The binder covers a broad surface of a winged helix-turn-helix transcriptional regulator from an Acidimicrobiia bacterium. That surface is built from helices, loops and a short stretch of strand, and it mixes acidic side chains with aromatic and aliphatic ones.

Target sequence: MDLVAVFPPHARPGVTDALLESGFRPVPVTSAEDVVDSQPGEGWALLLLDLMDDAPKALEIGDEVARLTGIPVLAICQDSQMDAIVEADFLTDFLIDDGPNRELEVRLHRIAGSDDGAPGVEIISHKDLVLNLGTYQGAIGGVPVDLTFMEYELLRFFVTNPGRVWSREQILSKVWGYDYYGGSRTVDVHVRRLRVKLGEERASWISTVRSVGYRFS

The starting binder, a minibinder of 63 residues in three helices: GFTRRHRRGLRRLRRLFERQRDRFDEDVRERFFRGHRAVRTSPDPAGRIRAAWRLLVRALRRQ

Every structure and every change in binding described here comes from computation, with nothing observed experimentally. Substitutions are always in the binder, and each design is built from and compared with the incumbent, the best design so far.

## Design 1: R8L

What does R8L do in helix 1?

Prediction: Affinity is expected to stay about level, so the starting design remains the incumbent. R8 forms a salt bridge with target D2 and rests against target A45, while leucine finds no lasting partner. Small gains elsewhere may offset the loss.

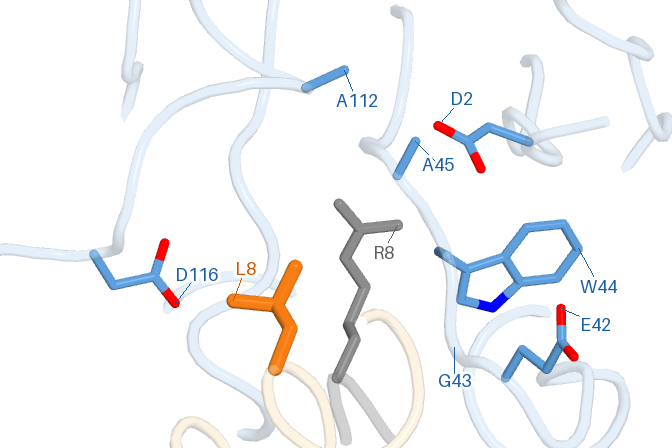
R8L near target D2, E42 and A45, with the old side chain gray, the new one orange and target residues blue. These views use one predicted model apiece and draw its polar contacts as dashes; the discussion ignores those that don't recur across predictions.

## Design 2: R15Q

How does R15Q fare, two turns further along?

Prediction: This substitution is expected to enhance affinity greatly, and it enters the incumbent. Arginine lies against target G70 and hydrogen bonds to the backbone of target D116. Glutamine keeps the G70 contact and bonds to that residue's backbone instead, while binder R19 gains a bond to the backbone of target R67. The shorter, neutral side chain plausibly seats the helix better against this loop.

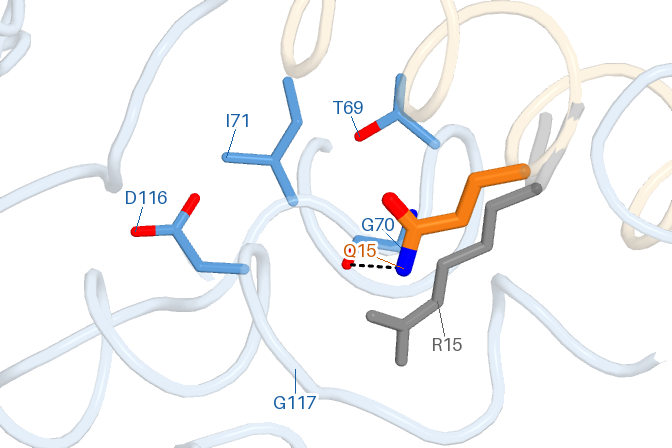
R15Q near target G70 and D116.

## Design 3: D25S

What about D25S, in the loop after helix 1?

Prediction: Enhanced affinity is expected, and S25 is carried forward. Neither residue holds a contact with the target, although binder R14 gains a salt bridge with target E122. The effect may be indirect, through the shape of the loop.

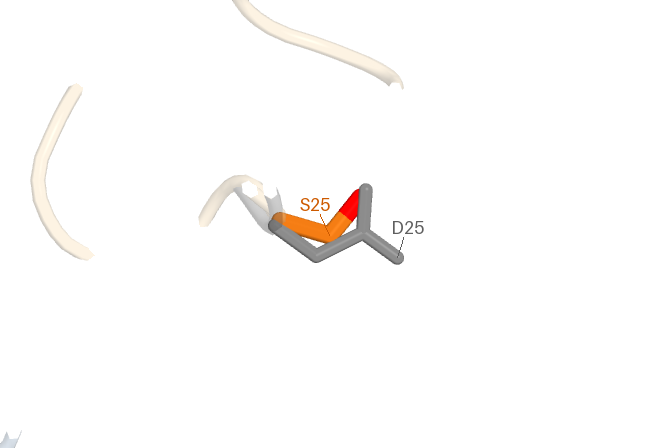
D25S, with no target residue close enough to draw.

## Design 4: W53R

What follows from W53R in helix 3?

Prediction: The substitution is expected to reduce affinity and is dropped. Tryptophan covers target V36, Q39 and T69 and hydrogen bonds to the V36 backbone. Arginine engages only Q39, which suggests that this patch needs the broad, largely nonpolar ring.

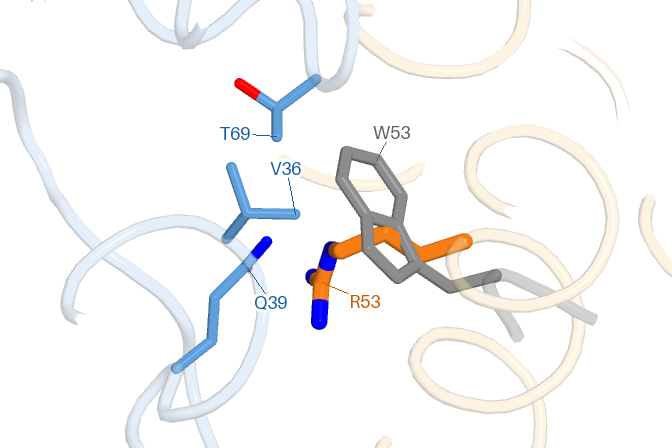
W53R near target V36, Q39 and T69.

## Design 5: E18Q

Does E18Q, in helix 1, make a difference?

Prediction: Little change in affinity is expected, and E18 stays. Glutamate hydrogen bonds to target Y136, whereas its neutral counterpart only grazes that residue. The bond appears dispensable.

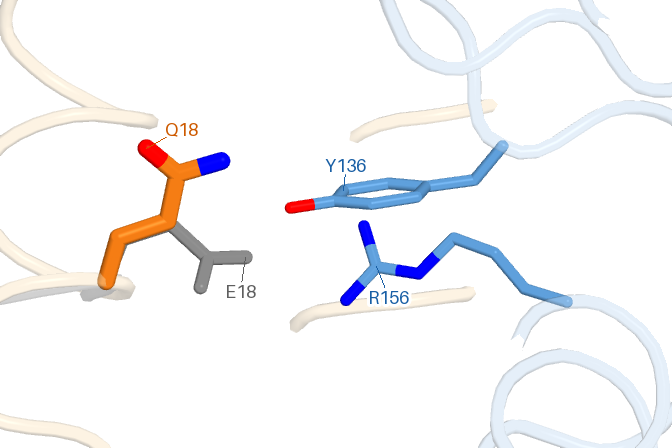
E18Q near target Y136 and R156.

## Design 6: V57T

Where does V57T, in helix 3, lead?

Prediction: Reduced affinity is expected, so the incumbent keeps valine. Both side chains sit against target V36, and the contacts do not explain the decline. A hydroxyl may suit that nonpolar neighbor less well than a methyl, at least in this background.

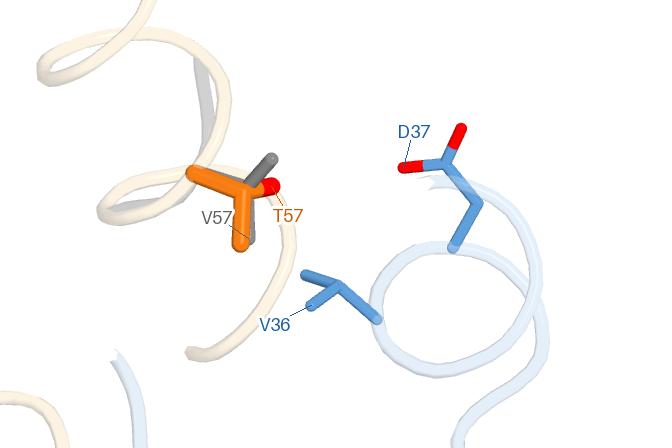
V57T near target V36 and D37.

## Design 7: G9A

What does G9A do to the binding of helix 1?

Prediction: It is expected to reduce affinity, and G9 is retained. Glycine makes a backbone-to-backbone hydrogen bond with target E42, which alanine merely brushes. Neighboring binder R8 also loses its salt bridge with target D115. The added methyl probably obstructs a close approach.

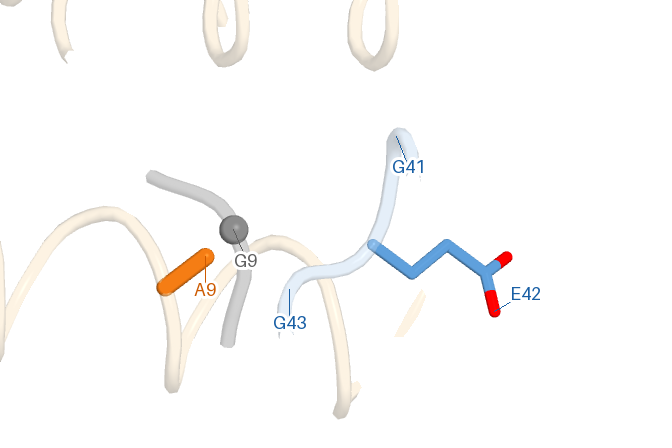
G9A near target G41, E42 and G43.

## Design 8: D22P

How does D22P play out at the end of helix 1?

Prediction: Affinity should be essentially unchanged, and the incumbent stands. Neither residue engages the target. Proline often disrupts helices, but may be tolerated this near the end of one.

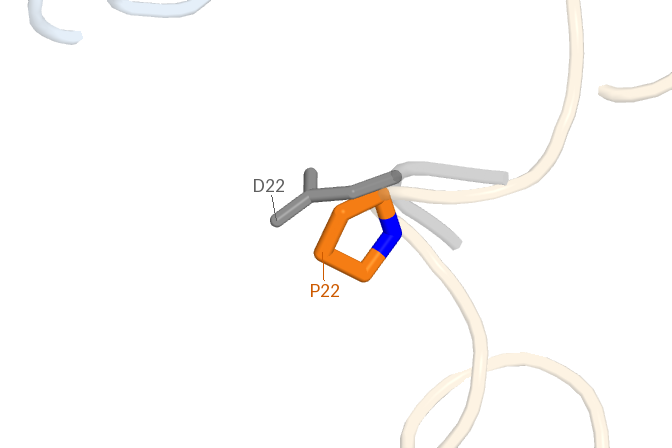
D22P, with no target residue near enough to show.

## Design 9: R8K+F17Q+L60F

What happens when R8K+F17Q+L60F alters helices 1 and 3 together?

Prediction: The combination is expected to reduce affinity sharply and is discarded. In the incumbent, R8 forms salt bridges with target D2 and D115, F17 lies against target F149, and L60 skims target L68. The variant cannot be placed reliably on the target, so its contacts are unknown, and no single substitution can be blamed.

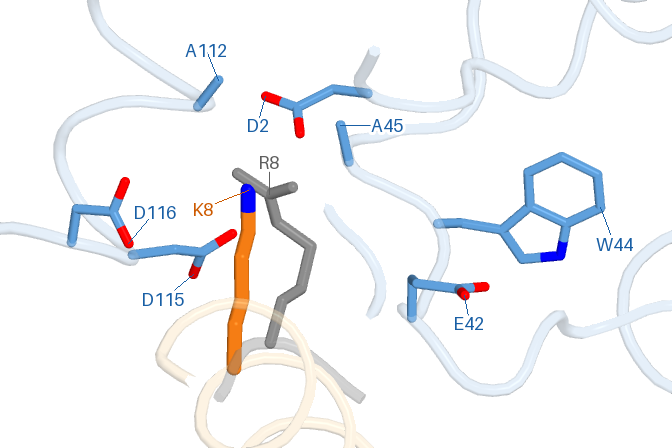
R8K near target D2, D115 and D116, with the variant laid onto the earlier design's pose.

## Design 10: R29Q

What is the effect of R29Q in helix 2?

Prediction: No appreciable shift in affinity is expected, and the incumbent is kept. Glutamine leans on target F149 as arginine does, so this contact seems not to need a charge.

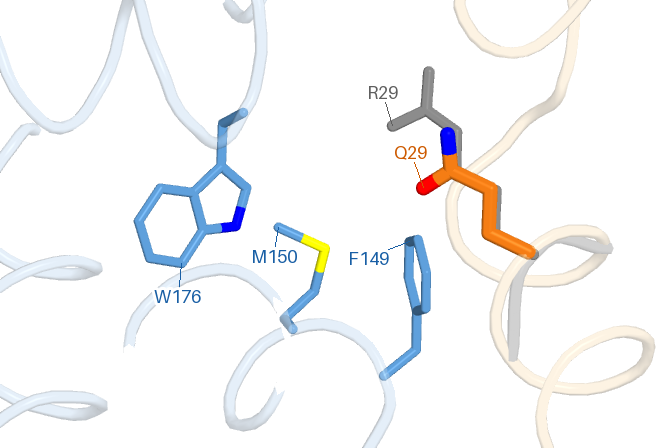
R29Q near target F149, M150 and W176.

## Design 11: D22R

Back at the end of helix 1, what does D22R bring?

Prediction: Arginine is expected to reduce affinity, so D22 remains. Aspartate has no target partner, and arginine only just reaches target G177 and Y178. Far along the helix, binder R8 loses its bonds to target A112 and D115. Since proline also removes the negative charge without a predicted cost, the trouble may be arginine's own length or charge.

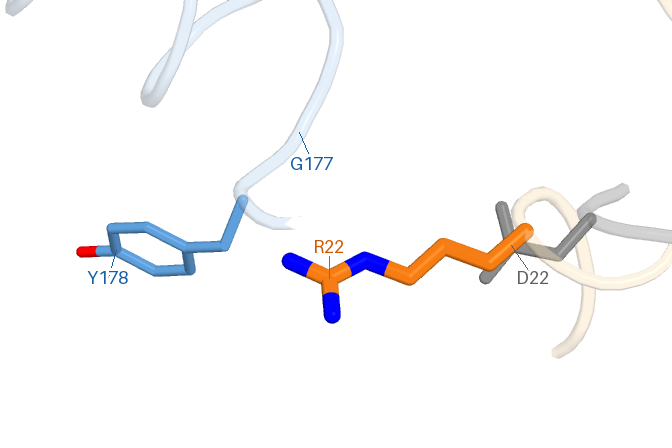
D22R near target G177 and Y178.

## Design 12: R19F

How does the target respond to R19F in helix 1?

Prediction: A reduction in affinity is expected, and R19 stays. Arginine hydrogen bonds to the backbone of target A66 and R67. Phenylalanine lies along target R67, L68 and T69 but cannot make those bonds, and binder L16 and Q20 lose touch with target L68. This helix end seems to favor a hydrogen bond donor.

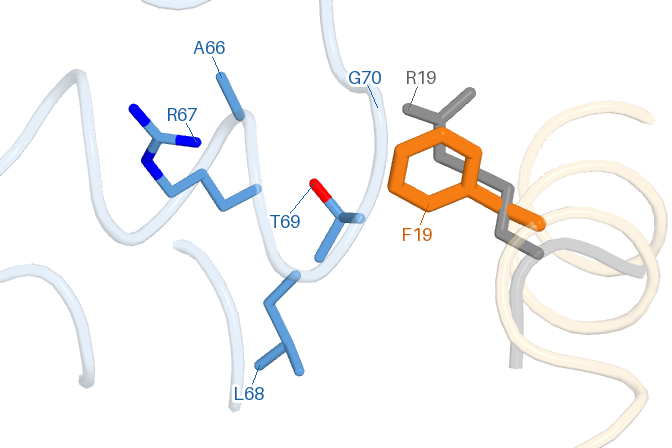
R19F near target A66, R67, L68 and T69.

## Design 13: R14Q+Q20M+L60F

What comes of R14Q+Q20M+L60F, spread over helices 1 and 3?

Prediction: Affinity is expected to fall steeply, and none of these is adopted. Q14 keeps arginine's contacts with target L133, G134 and Y136 but loses the salt bridge to target E122. M20 gives up glutamine's hydrogen bonds to the backbone of target R67 and L68, while F60 meets target L68 more fully than leucine does. The lost polar contacts are plausible causes, though the substitutions are not separated.

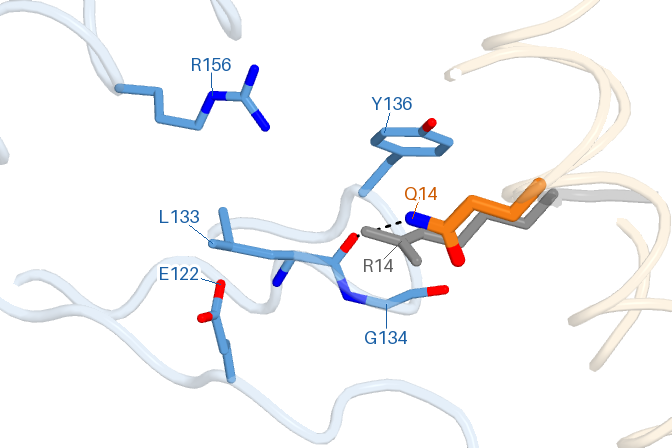
R14Q near target E122, L133, Y136 and R156.

## Design 14: R29Q+G35A+V57T

And R29Q+G35A+V57T, in helices 2 and 3?

Prediction: Together they are expected to enhance affinity, giving a new incumbent. Q29 and T57 preserve the contacts with target F149 and V36, and position 35 has no target partner before or after. Alanine may steady helix 2, since it favors helices more than glycine does. But G35A is never tried alone, and R29Q and V57T are individually neutral and unfavorable, so the credit belongs to the combination.

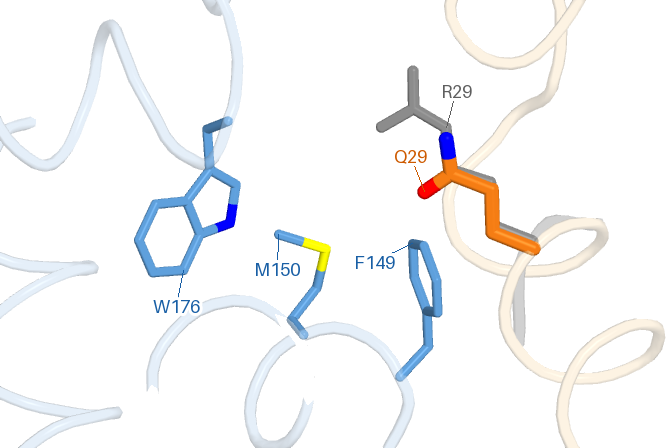
R29Q near target F149, M150 and W176.

## Design 15: R14A+Q15R+Q20F

What results from R14A+Q15R+Q20F, all in helix 1?

Prediction: A large reduction in affinity is expected, and the incumbent holds. The substitutions remove side chains that bond to target E122, G70, R67 and L68, and no dependable bound arrangement emerges. Q15R reverses an earlier gain, but its share of this loss is unknown.

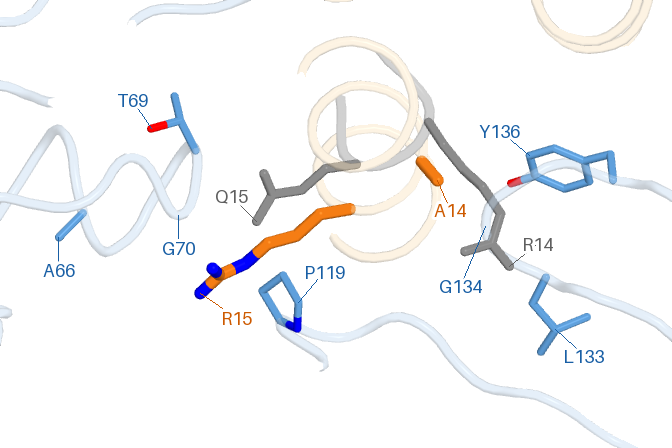
R14A and Q15R near target G70, L133, G134 and Y136.

## Design 16: A46Y

What does A46Y do near the start of helix 3?

Prediction: Tyrosine is expected to reduce affinity and is not kept. Alanine scarcely reaches target G41, whereas tyrosine presses against target G41 and E42. Meanwhile binder Q15 loses its hold on target G70, so the extra bulk may shift the binder.

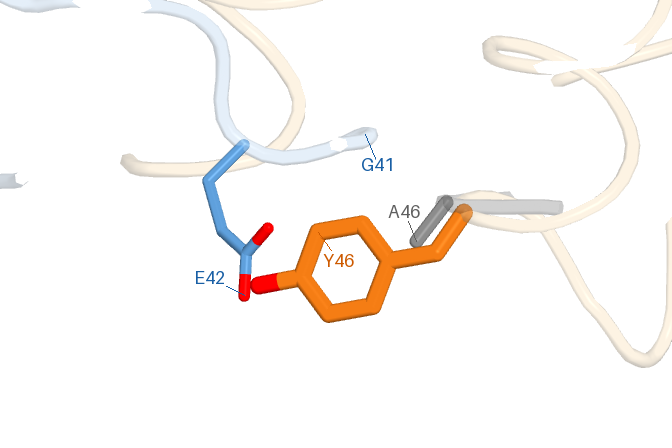
A46Y near target G41 and E42.

## Design 17: R61K

How does R61K fare near the end of helix 3?

Prediction: Affinity is expected to be much the same, and R61 stays. Lysine keeps the salt bridge with target D37 and adds one with target E33. Either positive side chain appears to serve.

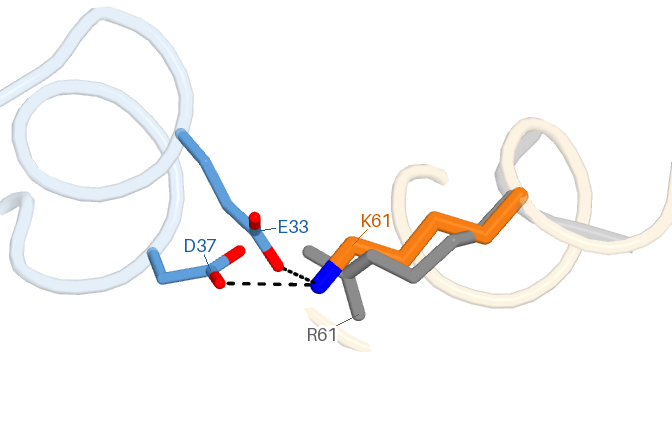
R61K near target E33 and D37.

## What the target wants

Design 14 is the best overall. It carries R15Q+D25S+R29Q+G35A+V57T and is predicted to bind far more strongly than the starting design.

Final sequence: GFTRRHRRGLRRLRQLFERQRDRFSEDVQERFFRAHRAVRTSPDPAGRIRAAWRLLTRALRRQ

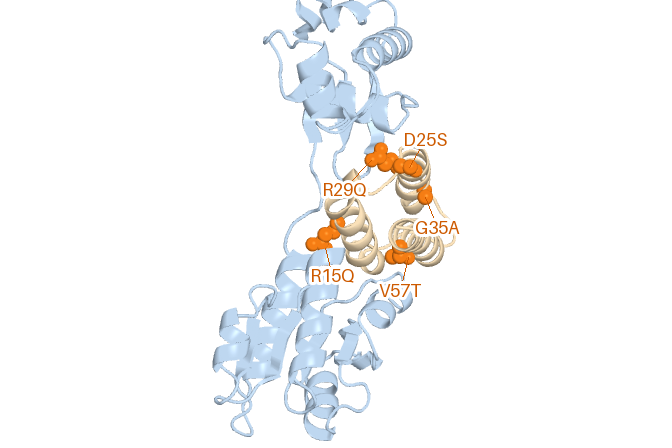
The final complex, with the target pale blue, the binder pale orange and the side chains that differ from the start as orange spheres.

The predictions favor a helix 1 that fits closely and hydrogen bonds to the target's backbone: G9 against target E42, Q15 at target G70, and R19 at target A66 and R67. Binder R14 and Q20 look worth keeping, though they change only in combinations. Binder R8 and R12 meet acidic target residues, although leucine at position 8 is tolerated in the starting design.

In helix 3, the predictions favor W53 over the target V36 patch and a small residue at position 46, and they accept arginine or lysine at 61. In the modelled complex, binder F17, F32 and F33 cover the aromatic surface around target Y136 and F149, and binder R37 pairs with target D146, but none is tested alone. Away from the interface, S25 is favored, while A35 is supported only alongside Q29 and T57.

The changes to avoid, by these predictions, are added bulk at binder positions 9 and 46, arginine at 15, 22 or 53, phenylalanine at 19, and V57T on its own.